# Side-chain edits at a nanobody interface with an archaeal RNA 2',3'-cyclic phosphodiesterase

A phenylalanine in a loop near the N terminus marked the site studied on this target, an archaeal RNA 2',3'-cyclic phosphodiesterase. Beside it ran a helix bearing both aliphatic and acidic side chains. The binder was a nanobody (VHH), and a script chose edits that were tried in turn on the best design so far. All structures and outcomes came from computational modelling of the complex, and none was measured.

Target sequence: MRCFIAIDVSNFFVEALDELSKIQGLKLVSPENLHITLKFLGEVEESKVEKIYESMRQALEKFDSFSISFRGMGVFPSLRYIRVIWVGVERNRERIIEMQKALERELEKLNFKREKKFSPHLTLARVKFLREKQKILKLISKFENVEFGELRVEKVRLKKSRLTPQGPIYTTVREICLQ

Starting nanobody sequence: QVQLVESGGGPVEAGGSLRLSCAASGRTSSIKAMAWFRQAPGKEREFLSVLVLRSGIASIADSVKGRFTMSRDPAKITVYLQMNGLKPEDTAVYYCAALDSLRFNYRRIESSVDDWGQGTQVTVSS

This is the structural model for those sequences.
């Protein structure tokens, strides 16, 4: 099963998503699927789930719950080559990074390679084809300094992904509650 | 100048389901989004969901995610709240709301509401 570790995002981004929905060539993330990815695990055998859960428990043991804020819109990899459109994390961004590093240290013991780069972000859309780039650039400017609210980070979840013609279906396999 | 009428509330046993409806009438052309809130006895009004009428894009509050679903009738200005797996703590007055703008006060979304319905009672018995 294809797995990843994430913080689910309950905040609503309906204005930004509605504006993005007017642009051809974008695949929007369904609001129920919004999350911050901490680690992609790829294809995982069901028998490894308990070991991954134990690594999550060990990595997250010393983290208390905390609040983050969402601010601004950006793209990956660059404004020249737009493949992903995202919302940034501002407050306590460094806490997310510390959490991700702790997860990587424990998961490396299970032969999951470390990522070269990690930037906390919330993906709103992926680019299937880029026909209306100027419209995207206008939205980035419009939302550059918009604050989209706060989220209390209380849970870190091991998720599995199943692709369907209507998009991915994510389900929670295991969950760590932060104190 | 907008009137919102909720229906579909009532008594239901725990584990059951209800479908609430809200129909908008009057000067409805200004409405950009519709939302559901609830207020349990002695508690503040709680945001549940919002749906953009043009696109059908909807968001659901974490407290009811997986159990409640918001949808619309594209032929009318009518929205629905499908409530499954109901619990006694879901007992509340449920309010429909209309918003003329998608620029929400994300810290207090109720302050962004332009029109409120009268509410419909949902009572979940154990």
């Amino acid at each position: 099963m294809r797995c990843f570790i994430a913080i689910d995002v309950s905040n609503f981004f309906v204005e930004a998503l509605d504006e993005l929905s007017k642009i051809q060539g974008l695949k929007l993330v369904s609001p129920e699927n919004l999350h911050i990815t901490l680690k992609f695990l790829g294809e995982v055998e069901e028998s490894k789930v308990e070991k991954i859960y134990e690594s999550m428990r060990q990595a997250l043991e010393k983290f208390d719950s905390f609040s983050i804020s969402f601010r601004g819109m950006g793209v990956f990899p660059s404004l020249r080559y737009i493949r992903v459109i995202w919302v940034g994390v501002e407050r306590n961004r460094e806490r997310i990074i510390e959490m991700q590093k702790a997860l990587e240290r424990e998961l490396e013991k299970l032969n999951f390679k470390r990522e070269k780069k990690f930037s906390p972000h919330l993906t709103l859309a992926r680019v299937k084809f880029l026909r209306e780039k100027q419209k995207i650039l206008k939205l980035i400017s419009k939302f550059e300094n918009v604050e989209f609210g706060e989220l209390r980070v209380e849970k870190v979840r091991l998720k599995k992904s199943r692709l369907t013609p209507q998009g991915p279906i994510y389900t929670t396999v295991r969950e760590i509650c932060l104190q | 100048q907008v009137q919102l009428v909720e229906s579909g509330g009532g008594p239901v046993e725990a584990g059951g389901s209800l479908r609430l409806s809200c129909a908008a009438s009057g000067r409805t052309s200004s409405i950009k989004a519709m939302a559901w809130f609830r207020q349990a006895p002695g508690k503040e009004r709680e945001f549940l969901s919002v749906l953009v009428l043009r696109s059908g894009i909807a968001s659901i509050a974490d407290s009811v995610k997986g159990r409640f679903t918001m949808s619309r009738d594209p032929a009318k200005i009518t929205v629905y709240l499908q409530m499954n797996g109901l619990k006694p703590e879901d007992t509340a007055v449920y309010y429909c709301a209309a918003l003329d703008s998608l620029r929400f006060n994300y810290r207090r979304i109720e302050s962004s509401v332009d029109d409120w319905g009268q509410g419909t009672q949902v009572t979940v018995s154990s």

Residues were numbered sequentially along each chain, without an antibody numbering scheme. In the starting model, the nanobody's CDR2 and CDR3 loops and a few framework residues gathered around that phenylalanine, target F12, and the adjoining helix from V14 to K22.

## CDR2 beside the target helix and P31

The first mutant combined S59G/D100N. In CDR2, S59 had rested against target F12, whereas D100 in CDR3 had made no lasting contact with the target. The predicted effect was positive, and both edits were carried forward. G59 only grazed target P31, N100 remained out of steady contact, and binder R103 no longer lay near the like charge of target K142. Relief of that repulsion may have helped, but the gain could not be assigned to either edit.

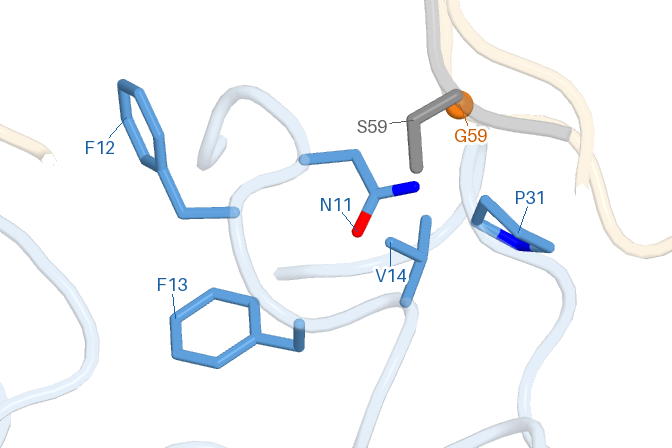
S59G near target F12, V14 and P31, with the old side chain in gray, the new residue in orange and target residues in blue. The close-ups each come from a single predicted structure, whose polar contacts are dashed; the description keeps to bonds found in a majority of the models.

I57N replaced a CDR2 isoleucine that had packed against target L17. Predicted affinity was far lower. The nanobody could not be placed reliably on the target, leaving no new contacts to read. A polar amide was probably a poor substitute for hydrocarbon beside a leucine, where it would shed water without an obvious hydrogen-bonding partner.

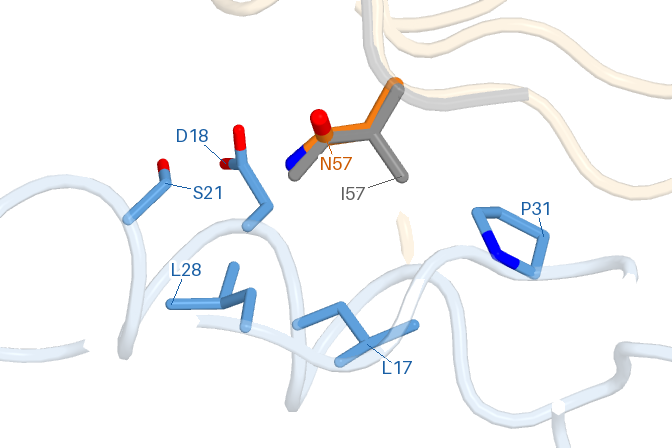
I57N with target L17, D18, S21, L28 and P31.

G59V/R103Y altered the glycine that had brushed target P31 and the CDR3 arginine that had formed a salt bridge with target E15. This mutant was predicted to bind much worse, and its bound arrangement was uncertain. Valine might have crowded a spot suited to a small residue, and tyrosine could not supply the arginine's charge, so either edit could have been responsible.

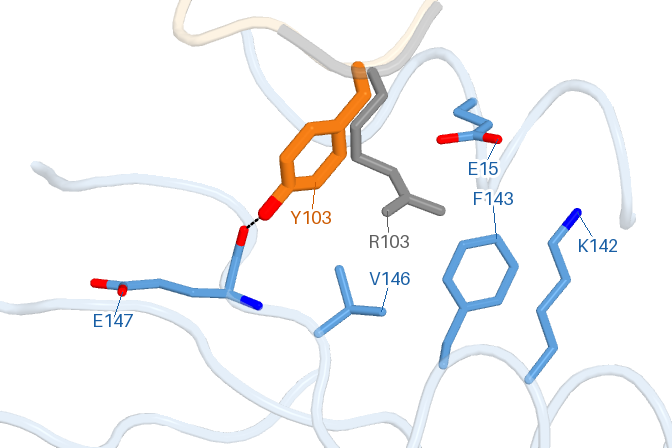
R103Y with target E15, K142 and E147.

## CDR3 along the helix and the aromatic loops

L102Q put an amide in place of a CDR3 leucine that had lain across target E15 and D18. The edit was computed to be unfavorable. Q102 hydrogen-bonded to D18, binder I57 gained packing against target V14 and D18, and the backbone of binder A58 bonded to target N11. However, binder R103 lost its salt bridge to E15, and binder K65 let go of target E32. The new contacts apparently did not repay those losses, illustrating how a hydrogen bond can be gained at a net cost.

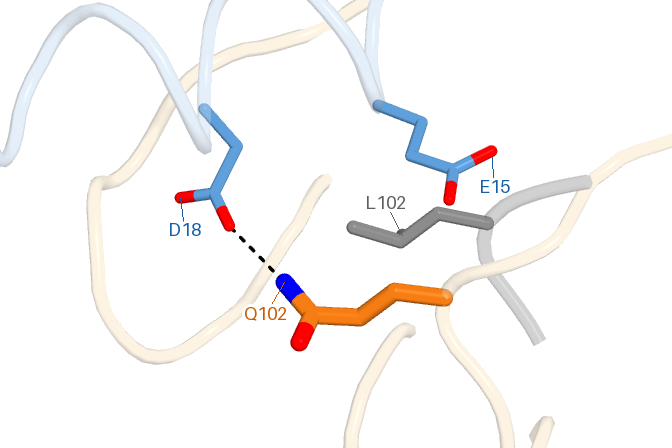
L102Q beside target E15 and D18.

F104V/Y106L exchanged two CDR3 aromatics for aliphatic residues. F104 had contacted target V14, and Y106 had leaned on target F148 and G149. Predicted affinity decreased sharply. V104 made only glancing contact with target F12 and V14, L106 packed against target N11 and F12, and binder V50 also reached F12. Shrinking both side chains may have left this region poorly filled, although their separate costs were unknown.

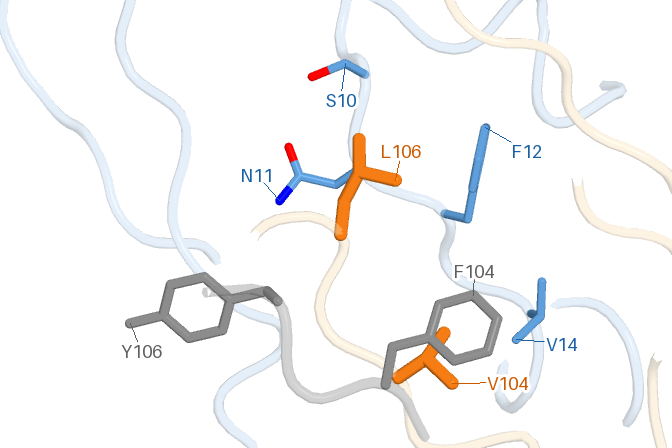
F104V/Y106L near target N11, F12 and V14, with the old binder laid onto the new pose.

## CDR2 around D18 and CDR3 near E150

R54I changed a CDR2 arginine that had formed a salt bridge with target D18 and hydrogen bonds to the D18 backbone and target S21. It had also packed against target K22 despite their like charges. The mutant was predicted to bind worse. I54 found no steady partner and binder V52 lost contact with D18, although binder I57 reached target V14 and binder Y106 reached target F12. The arginine's polar network therefore seemed to outweigh any repulsion from K22.

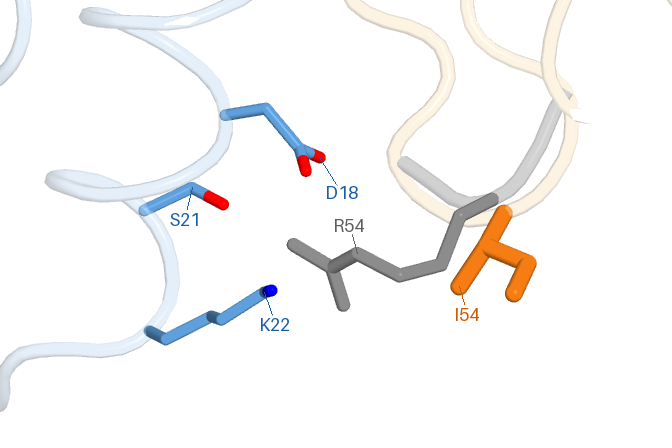
R54I with target D18, S21 and K22.

In I57R/R107K, the original CDR2 isoleucine had contacted target L17, and the CDR3 arginine had only skimmed target E150. The predicted effect was strongly negative, and modelling gave no dependable complex. Placing a long, charged side chain against a leucine seemed more disruptive than swapping one basic residue for another, but this pair did not separate the two edits.

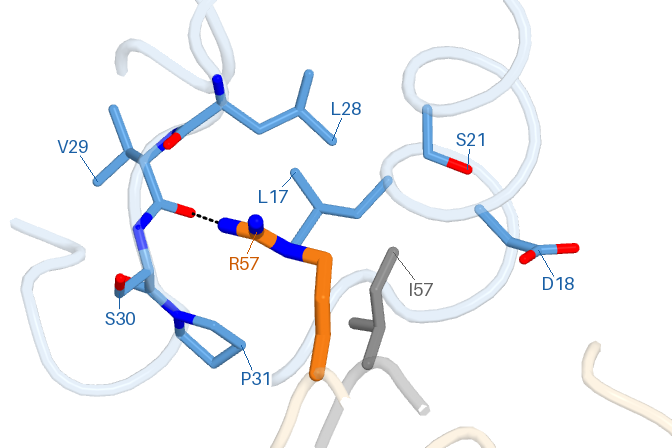
I57R with target L17, D18, S21 and L28 through P31.

S55G/I57L altered two CDR2 residues, the serine that had hydrogen-bonded to target D18 and the isoleucine against target L17. Predicted affinity was much lower, with no trustworthy binding geometry. Glycine removed the hydroxyl and may have loosened the loop, while leucine kept the hydrophobicity but moved the side chain's branch point. Either change could have spoiled the fit.

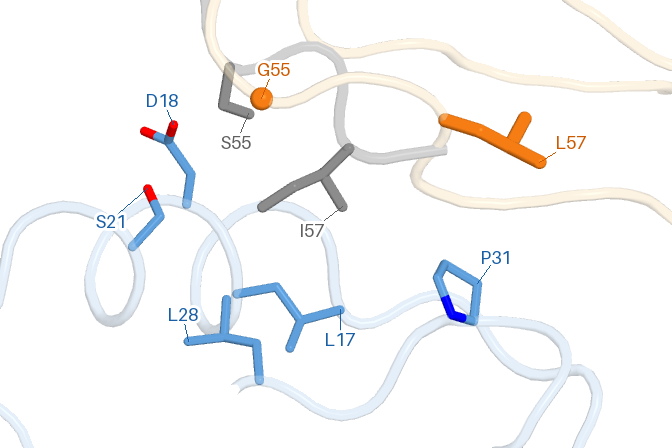
S55G/I57L near target L17, D18, S21 and P31.

## The surface around F12 and V14

V50D/Y106N replaced a CDR2 valine in light contact with target V14 and the CDR3 tyrosine lying on target F148 and G149. The pair was computed to be highly unfavorable. No convincing placement of the nanobody emerged. A carboxylate near V14 would probably be costly to bury, and asparagine offered much less packing surface than the ring, so both edits may have contributed.

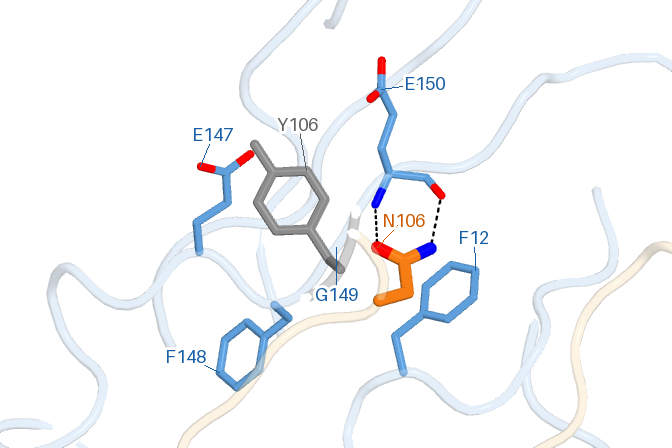
Y106N with target F12, F148, G149 and E150.

F104I substituted a branched aliphatic residue for the CDR3 phenylalanine that had rested on target V14. Predicted affinity increased, making this mutant the best design so far. I104 itself only grazed V14, but binder I57 now packed against that valine, and framework D62 hydrogen-bonded to target S10. Binder R103 also returned to the vicinity of target K142. The local contacts did not explain the gain, though removing the ring may have let neighboring residues settle more favorably.

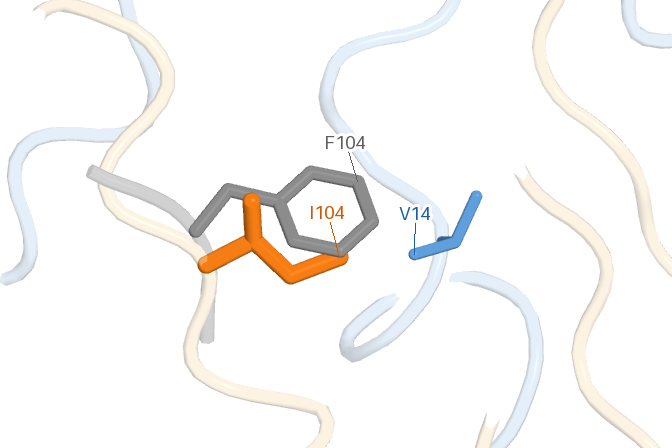
F104I beside target V14.

V52F enlarged a CDR2 valine that had sat against target V14 and D18. The mutant was predicted to bind far worse, and its position on the target could not be established. Because V14 and D18 lay about one helical turn apart, a compact side chain plausibly fitted between them where a phenyl ring could not.

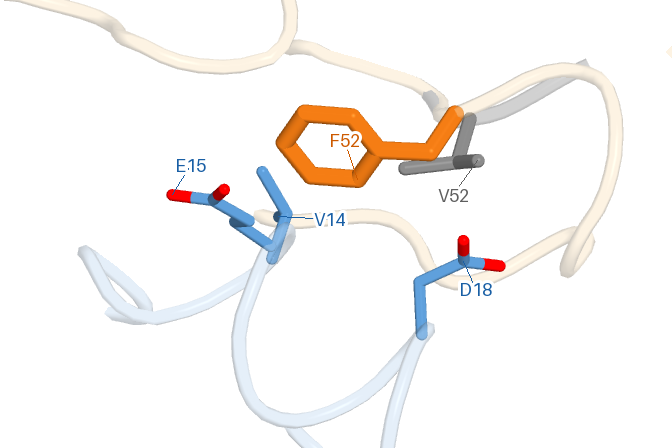
V52F near target V14, E15 and D18, with the mutant laid onto the earlier design's pose.

## The helix face and its flanking loops

I57R was next tried alone, in a design where the isoleucine had contacted target V14, L17 and D18. A large decrease in predicted affinity followed. R57 extended to target L28 and hydrogen-bonded to the backbone of target V29. Binder V52 lost its packing on V14 and D18, and binder S55 lost its bond to D18. New contacts from binder V50 to target F12, and from binder L102 and I104 to V14, did not compensate. Arginine appeared to unseat this part of CDR2 from the helix.

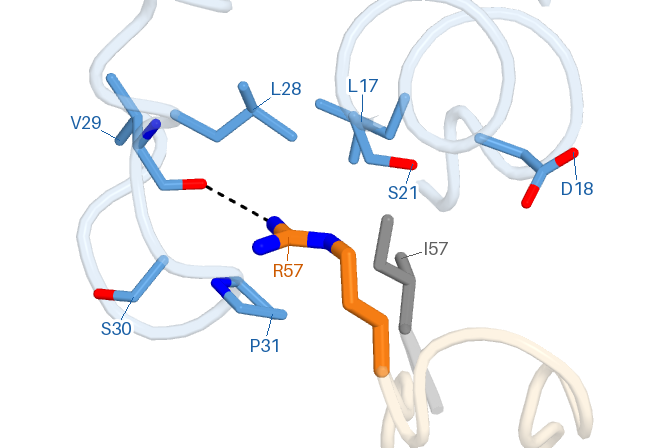
I57R with target L17, D18, L28 and V29.

Y106I replaced the CDR3 tyrosine, which in the best design so far lay against target F12. The predicted effect was negative. I106 still contacted F12, but binder I57 parted from target V14, binder D62 lost its hydrogen bond to target S10, and binder R107 lost its salt bridge to target E147. The tyrosine may thus have supported the wider arrangement in a way that a smaller hydrophobic residue could not.

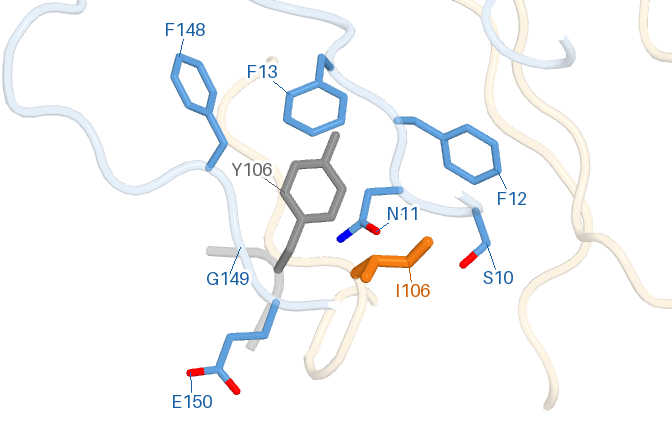
Y106I with target N11, F12, F148 and E150.

V50L/R107P lengthened the CDR2 valine that had just reached target V14 and replaced the CDR3 arginine, which by then packed against target E150 and formed salt bridges with it and E147. Predicted affinity was higher, and both edits were kept. L50 packed against target F12 and V14, while P107 scarcely met E150. Binder I57 traded V14 for target P31, and binder D62 exchanged its bond to target S10 for a salt bridge with target R157. Binder Y106 gained target N11, and binder R103 was no longer close to target K142. Fuller hydrophobic packing or a stiffer CDR3 could have offset the lost salt bridges, but neither edit was tested alone.

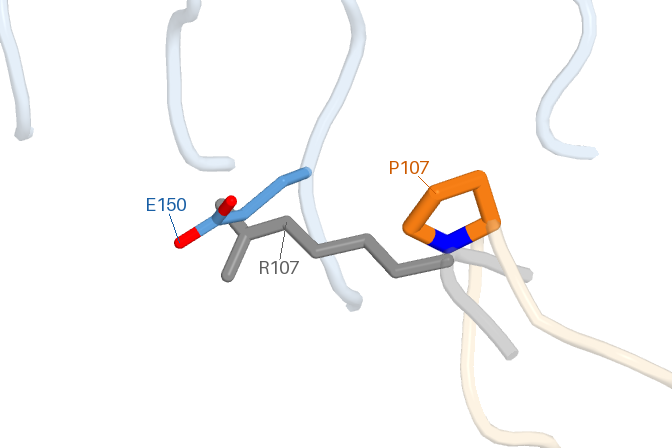
R107P beside target E150, with the old binder laid onto the new pose.

## The acidic helix residues and their neighbors

R103Y/I104M changed adjacent CDR3 residues. R103 had packed against target E15 and paired with its charge, and I104 had contacted target V14. The combination was computed to be strongly unfavorable. Y103 retained only a marginal contact with E15, whereas M104 still lay on V14. Loss of the salt bridge was the likelier cause, consistent with the earlier mutant containing R103Y, although a cost from the flexible methionine could not be excluded.

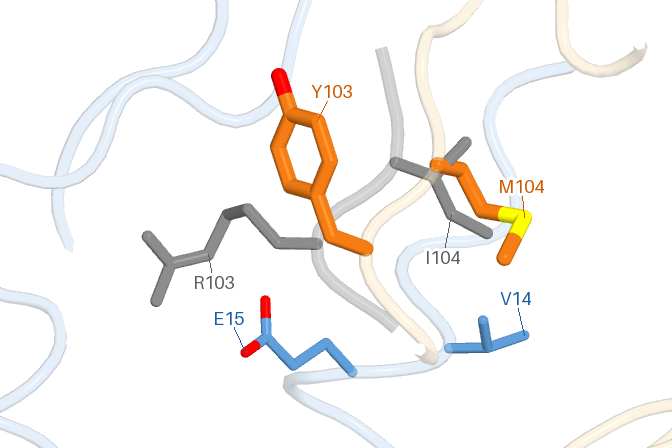
R103Y/I104M with target V14 and E15.

I57T shortened the CDR2 isoleucine that had spanned target L17 and P31. Predicted affinity decreased steeply. T57 kept P31 but lost L17, binder L50 left target F12, and binder V52 and S55 both lost their contacts with target D18. Binder Y106 gained a hydrogen bond to the backbone of target F13. Since threonine preserved β-branching, the result suggested that this position also needed isoleucine's length and nonpolar surface.

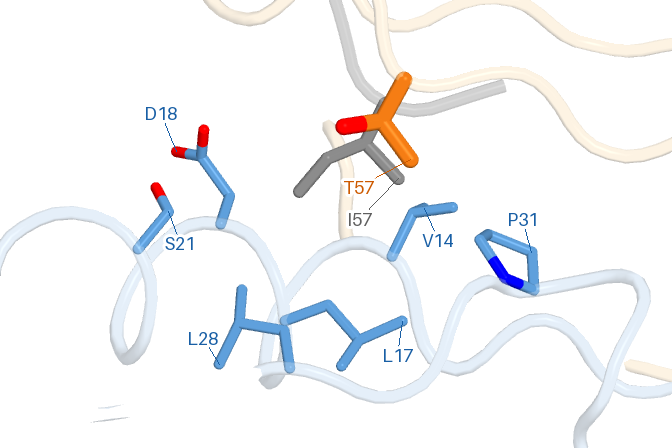
I57T with target V14, L17, D18 and P31.

L50I/S55V altered the CDR2 leucine packed against target F12 and V14, together with the serine hydrogen-bonded to target D18. The mutant was predicted to bind much worse. I50 held F12 but no longer packed against V14, and V55 merely brushed D18 and target S21. Valine had no hydroxyl to offer the aspartate, and isoleucine may have had the less suitable shape at position 50, but their shares of the loss remained unresolved.

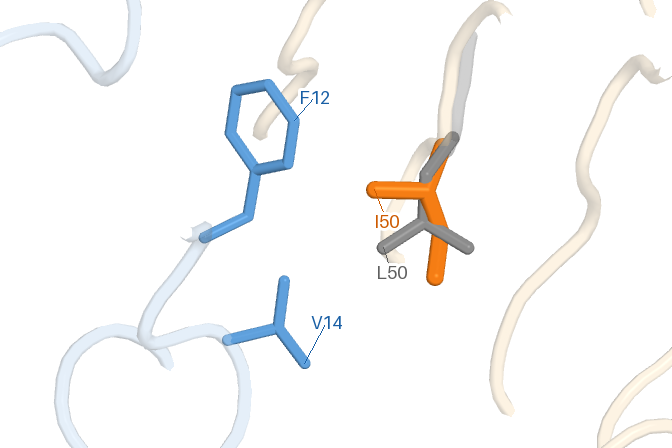
L50I beside target F12 and V14.

## The assembled interface

The best design overall carried V50L/S59G/D100N/F104I/R107P and was predicted to bind far better than the starting nanobody.

Final nanobody sequence: QVQLVESGGGPVEAGGSLRLSCAASGRTSSIKAMAWFRQAPGKEREFLSLLVLRSGIAGIADSVKGRFTMSRDPAKITVYLQMNGLKPEDTAVYYCAALNSLRINYPRIESSVDDWGQGTQVTVSS

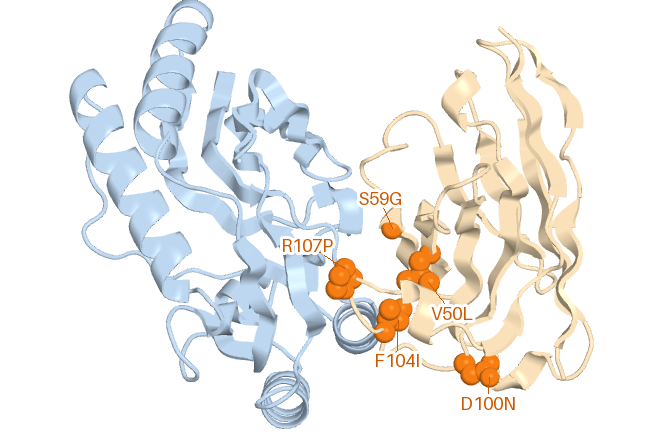
The whole final complex, with the target in pale blue, the nanobody in pale orange and the side chains that differ from the start as orange spheres.

The predictions favored closely fitted hydrophobic side chains over target F12, V14, L17 and P31. On the binder, F47, L50 and Y106 surrounded F12, while L50, V52, L102 and I104 covered V14, and I57 bridged L17 and P31. Single edits supported a compact valine at binder position 52, isoleucine at 57, leucine over glutamine at 102, isoleucine over phenylalanine at 104, and tyrosine over isoleucine at 106. Binder L50, G59, N100 and P107 were favored only as members of pairs.

Around that core, the predictions favored positive charges and hydrogen-bond donors facing the acidic helix, with binder R54 and S55 at target D18 and binder R103 at target E15, although S55 and R103 were changed only alongside other residues. At the margins, framework K65 met target E32 and framework D62 met target R157, while the salt bridges to target E147 and E150 appeared dispensable. The changes to avoid, by these predictions, were polar or charged residues at binder position 57, a bulky ring at 52, smaller side chains at 106, and edits that stripped target D18 or E15 of their polar partners.